Antibody variants against a Streptomyces transposase DDE domain-containing protein

The target was a transposase DDE domain-containing protein from Streptomyces, possibly a single domain of it. Its site was a mostly helical surface mixing charged side chains with nonpolar patches.

Target sequence: MSATTAELNAAATRVYATYMDHLGACTPCQQMDHCPKGTRLRLSWKRAQGAAIRARLNRRGGAPCGT

Starting antibody Fv: VH: EVQLVESGGGLVQPGGSLRLSCAASGFTFSGYFMNWVRQAPGKGLEWVGEIMSKSFFYTTHYAESVKGRFTISRDDSKNSLYLQMNSLKTEDTAVYYCAREDGIKSPSGFFSFGLDPWGQGTTVTVSS VL: DIVMTQTPLSLSVTPGQPASISCKSSQSFVRSNRRSYFNWVLQKPGQSPQRLIYEVSNRASGVPDRFSGSGSGTDFTLKISRVEAEDVGVYYCMQDLDNATFGQGTKLEIK

In silico complex, binder last:
């Protein structure tokens, strides 16, 4: 079962908001010395953002090009 | 209503392996981060590891004491959390709890309120 | 890791008297508009741990109002205004900002 563009956008928004909430409480992360959890949240955000962007670019044609 | 039930504990020799399970009910399991916490006999609580939800790509992290030996996984279709324990040592002897990272799941994010609920625990004994 | 240090580690209280448990974190919790990541957990004899207080001062469901939490920065306190026999157990502070870490526990006993 593949996720829709709307579902991927919502997930990316959720991950970003979760990362930002962590930043608001974590001094090392605010200073670019990310703690272990901050690192995982930031990477999850970048992955989620990338997935949402790819889904948007492929929206009209369906599945991504390639196999 | 919200429940977590661990199983799979037992007696195992050092160097052995054991797989624990945690069955969840009464909530939307797939939306939550999940944790394993252990308690050695007569000791305090020690965090073992965390697995994030699907939106966070199921990323895991482990306490240094178990890294490389323990693997956390989940099956959202079965509402189940797992802990695979390999290369067990006597110091791994403990009651193992699964715990939900409680929070508000919304379009604006997931905001943790600590660990709630906790399961009843399953006992792992590593001895010769 | 964020180190949580509790004092005292053991507390013996006459029924009806107040009790106070302190917890100090190795790192200040910078507050976002919505969140504090500091909690108290109670483990009664023979039971699994249960959440007692979340976000510094919010009582979990079913927790009597004689329990109160307070604090900010690195210093946090749990108070029981009138200790009862059912309050015996081990109290842990914990943080969930980074990987969860717990204080050493404070064992509460009745004199």
């Amino acid at each position: 079962m593949s996720a829709t563009t709307a579902e991927l956008n919502a997930a990316a928004t959720r991950v970003y908001a979760t990362y930002m909430d962590h930043l608001g409480a974590c001094t090392p992360c605010q200073q670019m010395d990310h703690c272990p959890k901050g690192t995982r949240l930031r990477l999850s955000w970048k992955r989620a953002q990338g997935a949402a962007i790819r889904a948007r670019l492929n929206r009209r044609g369906g599945a991504p090009c390639g196999t | 209503e919200v429940q977590l039930v661990e199983s799979g504990g037992g007696l195992v020799q050092p160097g052995g392996s054991l797989r624990l399970s945690c069955a969840a009910s009464g909530f939307t399991f797939s939306g939550y981060f999940m944790n394993w916490v252990r308690q050695a006999p007569g000791k305090g609580l020690e965090w073992v590891g965390e697995i994030m939800s699907k939106s966070f790509f199921y990323t895991t992290h482990y306490a240094e004491s178990v890294k490389g030996r323990f693997t956390i996984s989940r099956d959202d279709s079965k509402n189940s959390l797992y802990l695979q324990m390999n290369s067990l040592k006597t110091e791994d002897t403990a009651v193992y709890y699964c715990a939900r990272e409680d929070g508000i799941k919304s379009p604006s994010g997931f905001f943790s309120f600590g660990l709630d609920p906790w399961g009843q625990g399953t006992t792992v004994t590593v001895s010769s | 890791d964020i180190v949580m240090t509790q004092t005292p580690l053991s507390l013996s209280v006459t029924p009806g008297q107040p009790a106070s448990i302190s917890c100090k974190s190795s790192q200040s919790f910078v507050r976002s508009n919505r969140r504090s990541y500091f909690n108290w957990v109670l483990q009664k004899p023979g039971q699994s741990p249960q959440r007692l207080i979340y976000e510094v001062s919010n009582r979990a469901s079913g927790v009597p109002d004689r329990f109160s939490g307070s604090g900010s920065g690195t210093d946090f306190t749990l108070k029981i205004s009138r200790v009862e026999a059912e309050d015996v157990g081990v109290y842990y502070c914990m943080q969930d900002l980074d990987n969860a870490t717990f204080g050493q526990g404070t064992k509460l006993e009745i004199k």

HC and LC mark the antibody's heavy and light chains, each numbered sequentially. Structures and outcomes were computed, not measured, with each edit's effect inferred from how a model rated the predicted interface. Every step was made from, and compared with, the best design so far, called the template.

In step 1, HC p.Phe56Pro was strongly disfavored by the calculation. In CDR-H2, HC Phe56 had rested against target Val15, Thr18, Leu41 and Ser44, with a backbone hydrogen bond to that serine. With proline, the model found no reliable placement for the antibody. Proline lacks both the broad aromatic ring and a backbone NH, so packing and loop geometry may both have suffered.

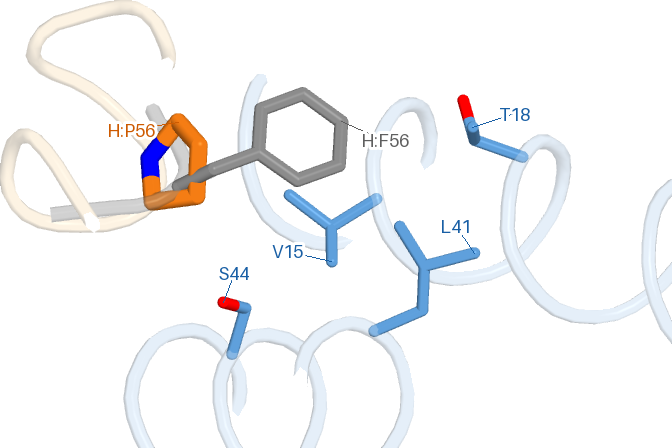
HC p.Phe56Pro is overlaid on the template's pose, with the old side chain gray, the new one orange, and target Val15, Thr18, Leu41 and Ser44 blue. Dashes in these pictures mark polar contacts in a single prediction; a bond that most other predictions lack is treated as absent in the text.

Step 2, HC p.Phe57Ile + LC p.Tyr37Leu + LC p.Asp98Gly, was far less likely to bind, by the model. HC Phe57 had covered target Ser44, Arg47 and Ala48. LC Tyr37 in CDR-L1 had hydrogen-bonded to target Asp21 and touched Ala25, while LC Asp98 in CDR-L3 had met target Cys35 and bonded to the Lys37 backbone. The variant's binding mode was uncertain, and with two rings and a carboxylate removed together, no single loss could be blamed.

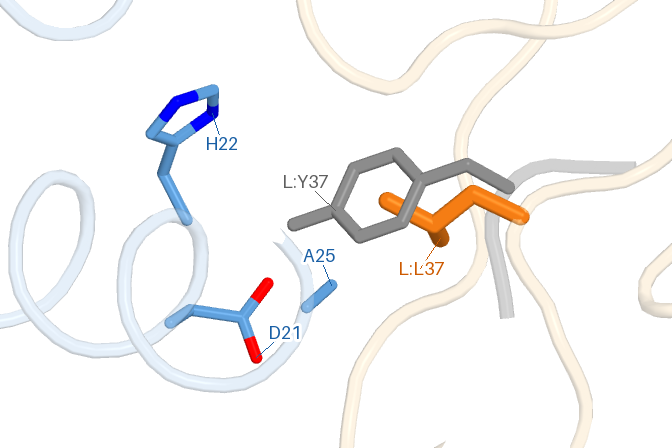
LC p.Tyr37Leu is overlaid on the template's pose beside target Asp21, His22 and Ala25.

Step 3 combined HC p.Phe111Trp + LC p.Arg35Gln, and the calculation disfavored it. HC Phe111 in CDR-H3 had lain against target Ala17 and Asp21, and LC Arg35 in CDR-L1 had formed a salt bridge with the same aspartate. No dependable complex emerged. The lost positive charge or the bulkier indole could have been responsible.

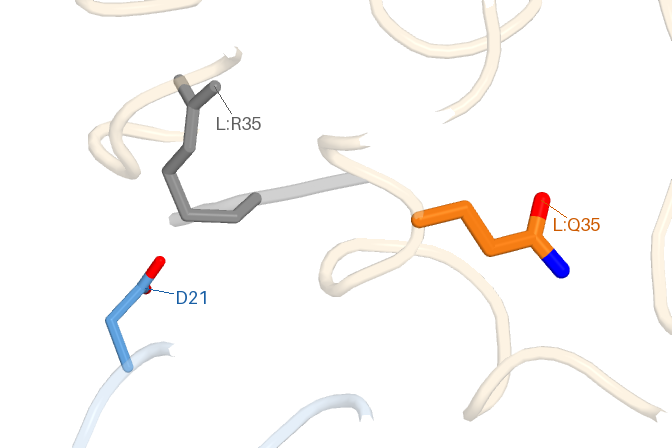
LC p.Arg35Gln is overlaid on the template's pose near target Asp21.

In step 4, HC p.Phe33Leu + LC p.Ser28Arg + LC p.Leu97Phe made binding much less likely, by the model. HC Phe33 had only grazed target Lys37, as LC Ser28 had target Ala25 and Thr27. LC Leu97 in CDR-L3 had been more engaged, nestling against target His22, Ala25 and Cys26 with a backbone hydrogen bond to the histidine. A ring might have fitted poorly there, but the variant could not be placed confidently and the edits were not separated.

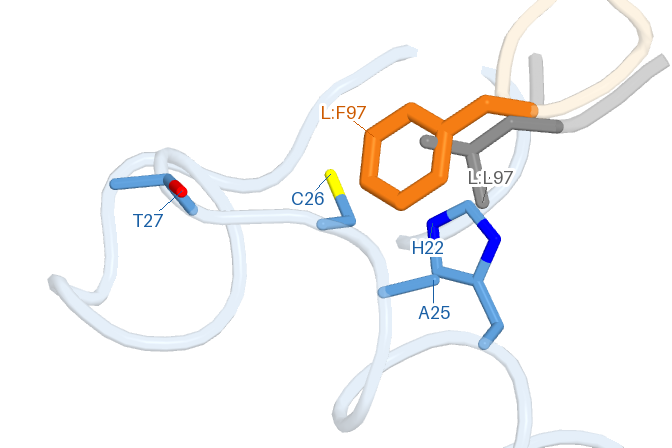
LC p.Leu97Phe is overlaid on the template's pose with target His22, Ala25, Cys26 and Thr27.

Step 5, HC p.Phe111Tyr + LC p.Asn99Phe, was disfavored by the calculation. The first edit added a hydroxyl to the ring beside target Ala17 and Asp21. The second removed the CDR-L3 amide that had hydrogen-bonded to target Arg40. Losing that polar partner was a plausible cost, although the prediction was too uncertain to show new contacts.

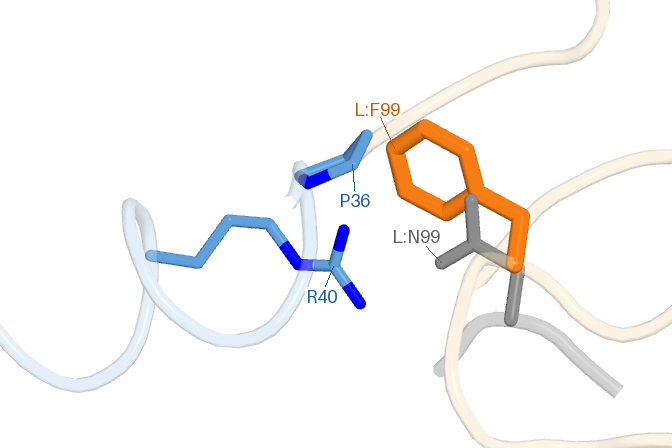
LC p.Asn99Phe is shown with target Pro36 and Arg40.

Step 6, HC p.Lys105Arg + LC p.Asp98His, was favored by the calculation and became the template. Neither lysine nor arginine at HC 105 in CDR-H3 held a steady target contact. LC His98 gave up the aspartate's hydrogen bond to the target Lys37 backbone but lay against target Cys26 as well as Cys35. Elsewhere, packing was lost between LC Gln27 and target Pro28, and between LC Arg35 and target Asp21. These mixed changes did not clearly explain the gain.

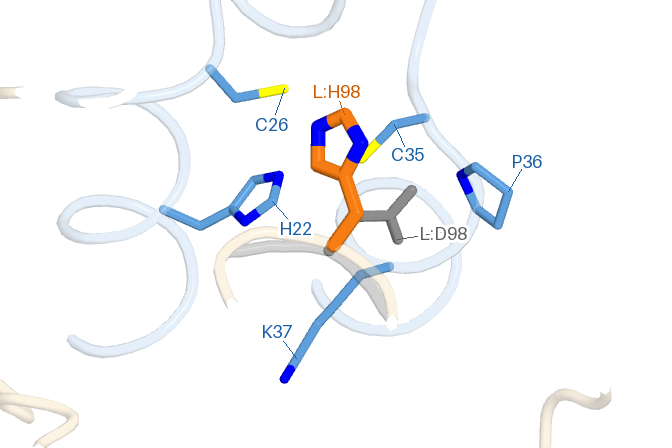
LC p.Asp98His is shown with target His22, Cys26, Cys35, Pro36 and Lys37.

With LC p.Arg31Lys + LC p.Tyr37Ala + LC p.Leu97Tyr, step 7 was far less likely to bind, by the model. In the template, LC Arg31 had formed a salt bridge with target Asp21 and lain across Gly24 and Ala25. LC Tyr37 had hydrogen-bonded to that aspartate's side chain and backbone, and LC Leu97 had filled the neighboring patch. No convincing arrangement remained. Lysine kept the charge, but alanine removed a ring and its hydroxyl, and tyrosine added bulk.

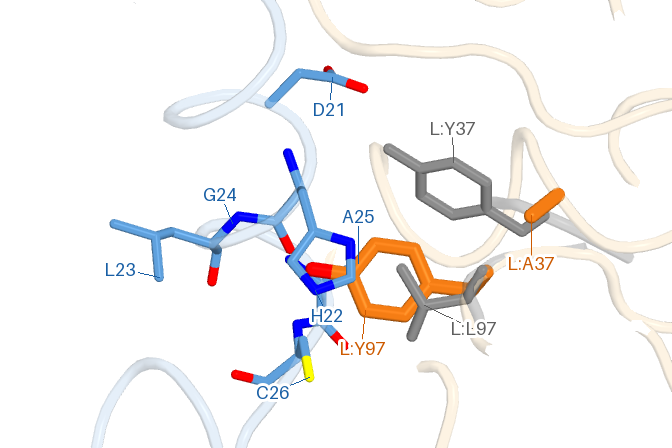
LC p.Tyr37Ala + LC p.Leu97Tyr are overlaid on the template's pose along target Asp21 to Cys26.

Step 8 paired HC p.Arg105Leu + LC p.Tyr37Asp and was heavily disfavored by the calculation. HC Arg105 had had no steady partner, whereas LC Tyr37 had engaged target Asp21 and Ala25. An aspartate there would probably have set one negative charge near another, though the model offered no trustworthy structure to confirm this.

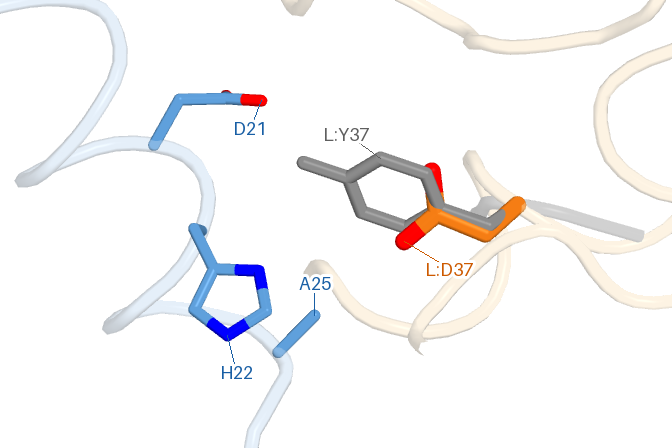
LC p.Tyr37Asp is overlaid on the template's pose beside target Asp21, His22 and Ala25.

In step 9, HC p.Phe56Leu + HC p.Phe57Tyr left the antibody much less likely to bind, by the model. The adjacent phenylalanines had together covered target Val15, Thr18, Leu41, Ser44, Arg47 and Ala48. Both edits were chemically conservative, yet the complex was no longer well defined, suggesting that at least one position was sensitive to exact shape or polarity.

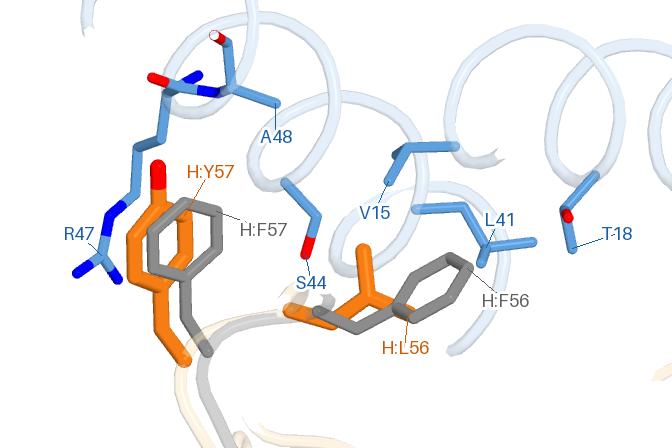
HC p.Phe56Leu + HC p.Phe57Tyr are overlaid on the template's pose with target Val15, Thr18, Leu41, Ser44, Arg47 and Ala48.

Step 10 introduced HC p.Glu50Asp + HC p.Arg105Phe + HC p.Phe111Glu, which the calculation strongly disfavored. HC Glu50 in CDR-H2 had formed salt bridges with target Lys37 and Arg40, and the shorter aspartate may not have reached them. HC Phe111 had brushed target Asp21, where a glutamate risked repulsion, while HC Arg105 had held no lasting contact. Without a reliable structure, these explanations stayed tentative.

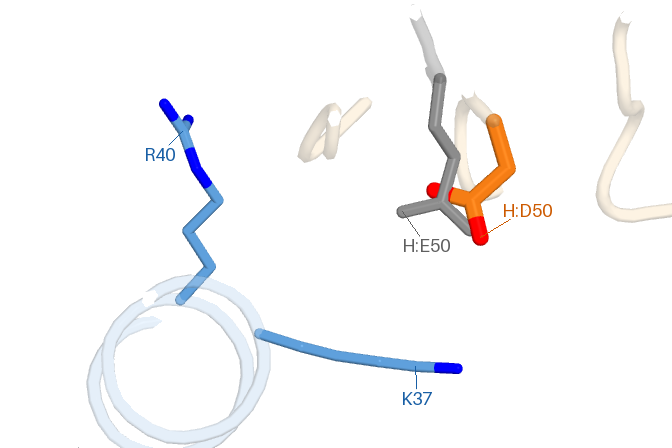
HC p.Glu50Asp is shown with target Lys37 and Arg40.

In step 11, LC p.Leu97Val alone made binding far less likely, by the model. Leucine had fitted against target His22, Ala25 and Cys26, and with valine the antibody had no clear placement. Valine is shorter and branches nearer the backbone, so this patch appeared to need a particular shape as well as a nonpolar surface.

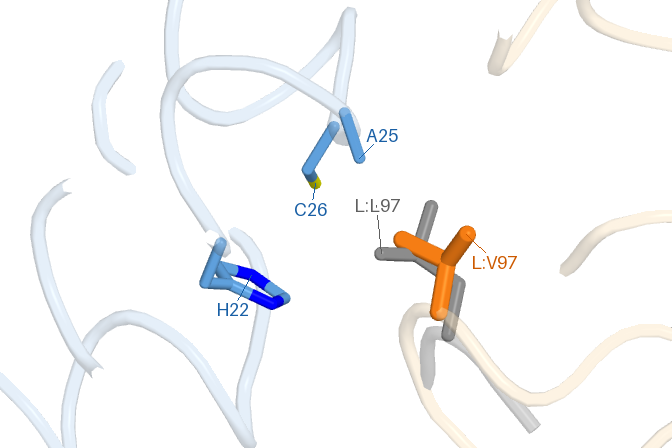
LC p.Leu97Val is shown with target His22, Ala25 and Cys26.

Step 12, HC p.Phe56Val + LC p.Phe29Leu, was sharply disfavored by the calculation. LC Phe29 had only skimmed target Ala25, while HC Phe56 had spanned the space from target Val15 and Thr18 to Leu41 and Ser44. The predicted complex was unreliable. Like proline and leucine, valine may have been too small for that space, although the LC edit could also have contributed.

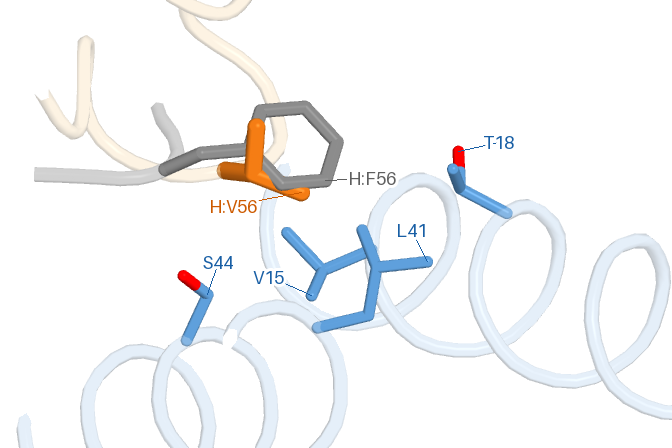
HC p.Phe56Val is shown with target Val15, Thr18, Leu41 and Ser44.

In step 13, HC p.Ser55Glu was strongly favored by the calculation and entered the template. The CDR-H2 serine had scarcely reached target Arg14 and Val15. Glutamate lay against target Ala11 and formed a salt bridge with Arg14. Because the edit stood alone, the gain belonged to it, probably through its longer reach and complementary charge.

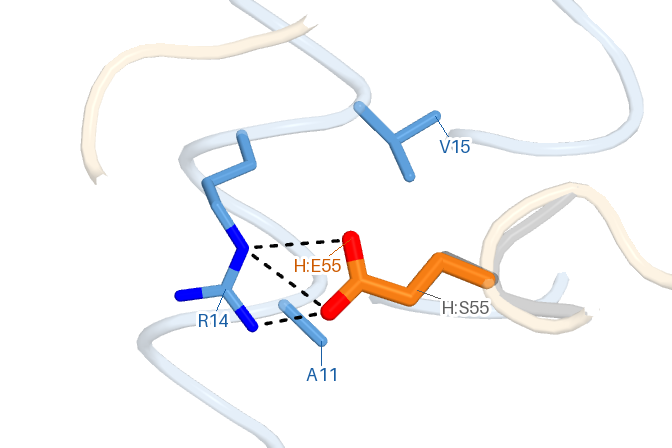
HC p.Ser55Glu is shown with target Ala11, Arg14 and Val15.

Step 14, HC p.Phe110Arg, was much less likely to bind, by the model. HC Phe110 in CDR-H3 had made a backbone hydrogen bond to target Thr18, which arginine only grazed. Arginine offers the same backbone groups, so the ring may have helped hold the loop in position.

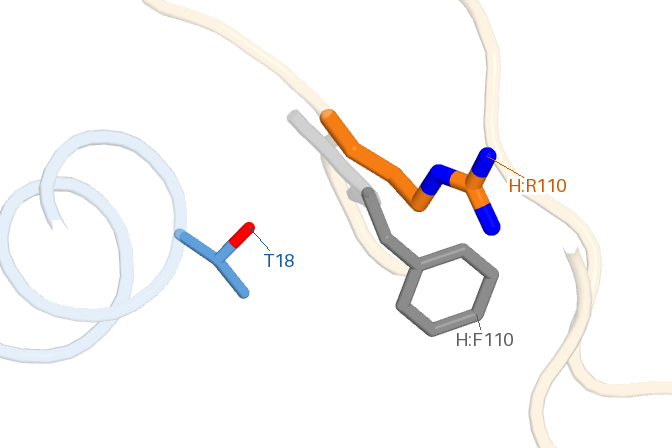
HC p.Phe110Arg is shown with target Thr18.

Step 15, HC p.Thr59Trp + LC p.His98Asp + LC p.Asn99Asp, was more likely to bind, by the model, and all three edits were carried forward. In CDR-H2, HC Trp59 traded threonine's backbone hydrogen bond to target Arg40 for packing against Arg40 and Leu43. LC Asp98, the starting residue, left target Cys26, kept Cys35 and regained the bond to the Lys37 backbone. LC Asp99 formed a salt bridge with target Arg40, where asparagine had merely brushed Pro36. HC Phe33 also gained contact with target Leu41. Added packing and charge pairing were both plausible contributors.

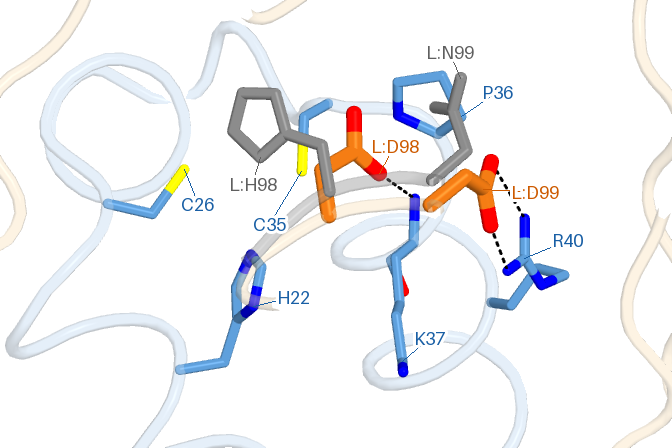
LC p.His98Asp + LC p.Asn99Asp are shown with target His22, Cys26, Cys35, Pro36, Lys37 and Arg40.

Step 16 joined LC p.Tyr37Asp + LC p.Leu97Phe, and the calculation strongly disfavored it. LC Asp37 lost tyrosine's contact with target Ala25. LC Phe97 still met target His22, Ala25 and Cys26 but lacked the backbone hydrogen bond. HC Phe111 gained packing with target Asp21, while HC Phe33, HC Phe110 and LC Gln27 lost theirs with target Leu41, Thr18 and Pro28, respectively. The disturbance thus seemed to spread across both chains.

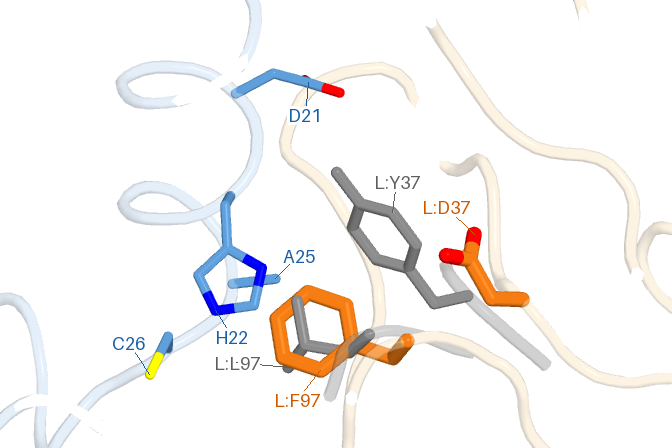
LC p.Tyr37Asp + LC p.Leu97Phe are shown with target Asp21, His22, Ala25 and Cys26.

In step 17, HC p.Met52Trp + HC p.Arg105Ser + LC p.Arg34Asn made binding far less likely, by the model. HC Trp52 in CDR-H2 kept methionine's contacts with target Lys37, Arg40 and Leu41. However, HC Glu50 lost its salt bridge to target Lys37, and HC Phe33 parted from target Lys37 and Leu41, perhaps through crowding. HC Ser105 lost arginine's faint contact with target Arg14 and Thr18, and LC Asn34 in CDR-L1 lost a salt bridge with target Asp21. New packing of HC Phe111 against target Asp21 and a backbone hydrogen bond from LC Asp96 to target Lys37 did not compensate.

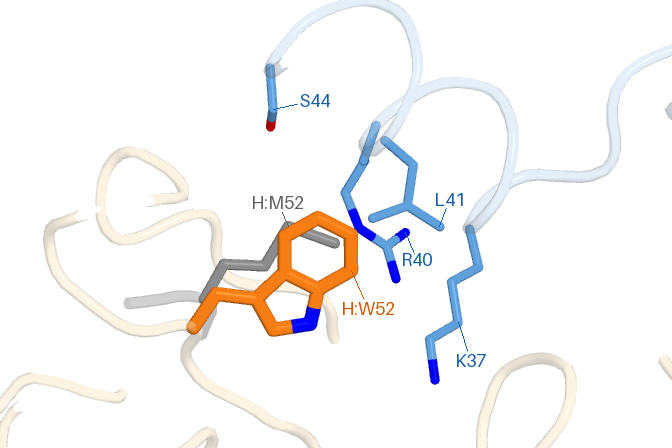
HC p.Met52Trp is shown with target Lys37, Arg40, Leu41 and Ser44.

Step 18, LC p.Arg34Glu + LC p.Asp99Asn, was heavily disfavored by the calculation. Their salt bridges to target Asp21 and Arg40 disappeared, and the antibody shifted. LC Glu34 instead touched target Ile53 and paired with Arg56, while LC Asn99 had no steady partner. HC Phe33 lost target Leu41, and HC Phe110 lost target Thr18 and Asp21. The original charge pairs had probably helped orient the antibody.

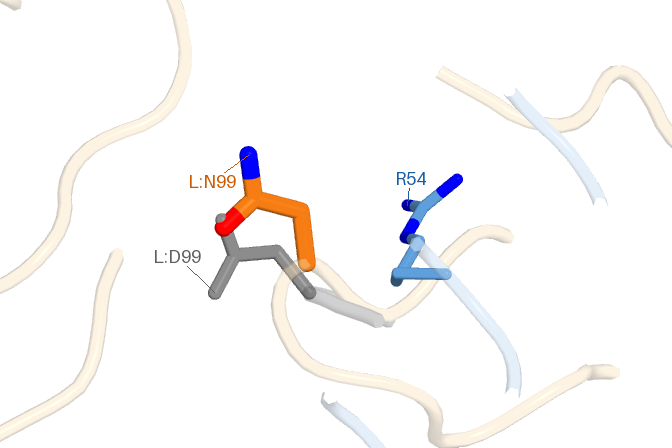
LC p.Asp99Asn is shown with target Arg54, with the template laid onto the variant's pose.

The best design was the template from step 15, which the calculation strongly favored over the start. It carried HC p.Ser55Glu + HC p.Thr59Trp + HC p.Lys105Arg + LC p.Asn99Asp.

Final sequence: VH: EVQLVESGGGLVQPGGSLRLSCAASGFTFSGYFMNWVRQAPGKGLEWVGEIMSKEFFYWTHYAESVKGRFTISRDDSKNSLYLQMNSLKTEDTAVYYCAREDGIRSPSGFFSFGLDPWGQGTTVTVSS VL: DIVMTQTPLSLSVTPGQPASISCKSSQSFVRSNRRSYFNWVLQKPGQSPQRLIYEVSNRASGVPDRFSGSGSGTDFTLKISRVEAEDVGVYYCMQDLDDATFGQGTKLEIK

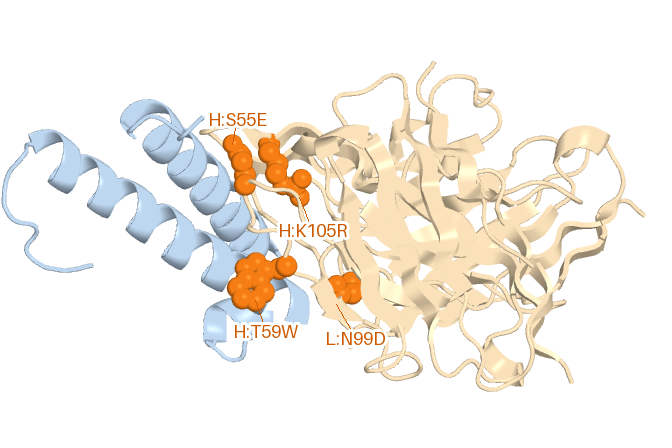
The whole final complex is shown with the target pale blue, the antibody pale orange, and side chains that differ from the start as orange spheres.

Overall, the predictions favored a binder that matched the target's charges locally. Acidic HC Glu55 faced target Arg14, the only gain traced to a single edit, while HC Glu50, HC Glu101 and LC Asp99 surrounded target Lys37 and Arg40. Basic LC Arg31 and LC Arg34 faced target Asp21.

For packing, the predictions favored phenylalanine at HC 56 and HC 110 and leucine at LC 97, each supported by a lone edit. Support for HC Met52, HC Phe57, HC Trp59 and LC Tyr37 came only from combined edits and was less certain. By the model, the changes to avoid were removing the contacting rings at HC 56, HC 110 or LC 37, shrinking or enlarging LC Leu97, placing acids near target Asp21, and shortening or neutralizing the acids facing target Lys37 and Arg40.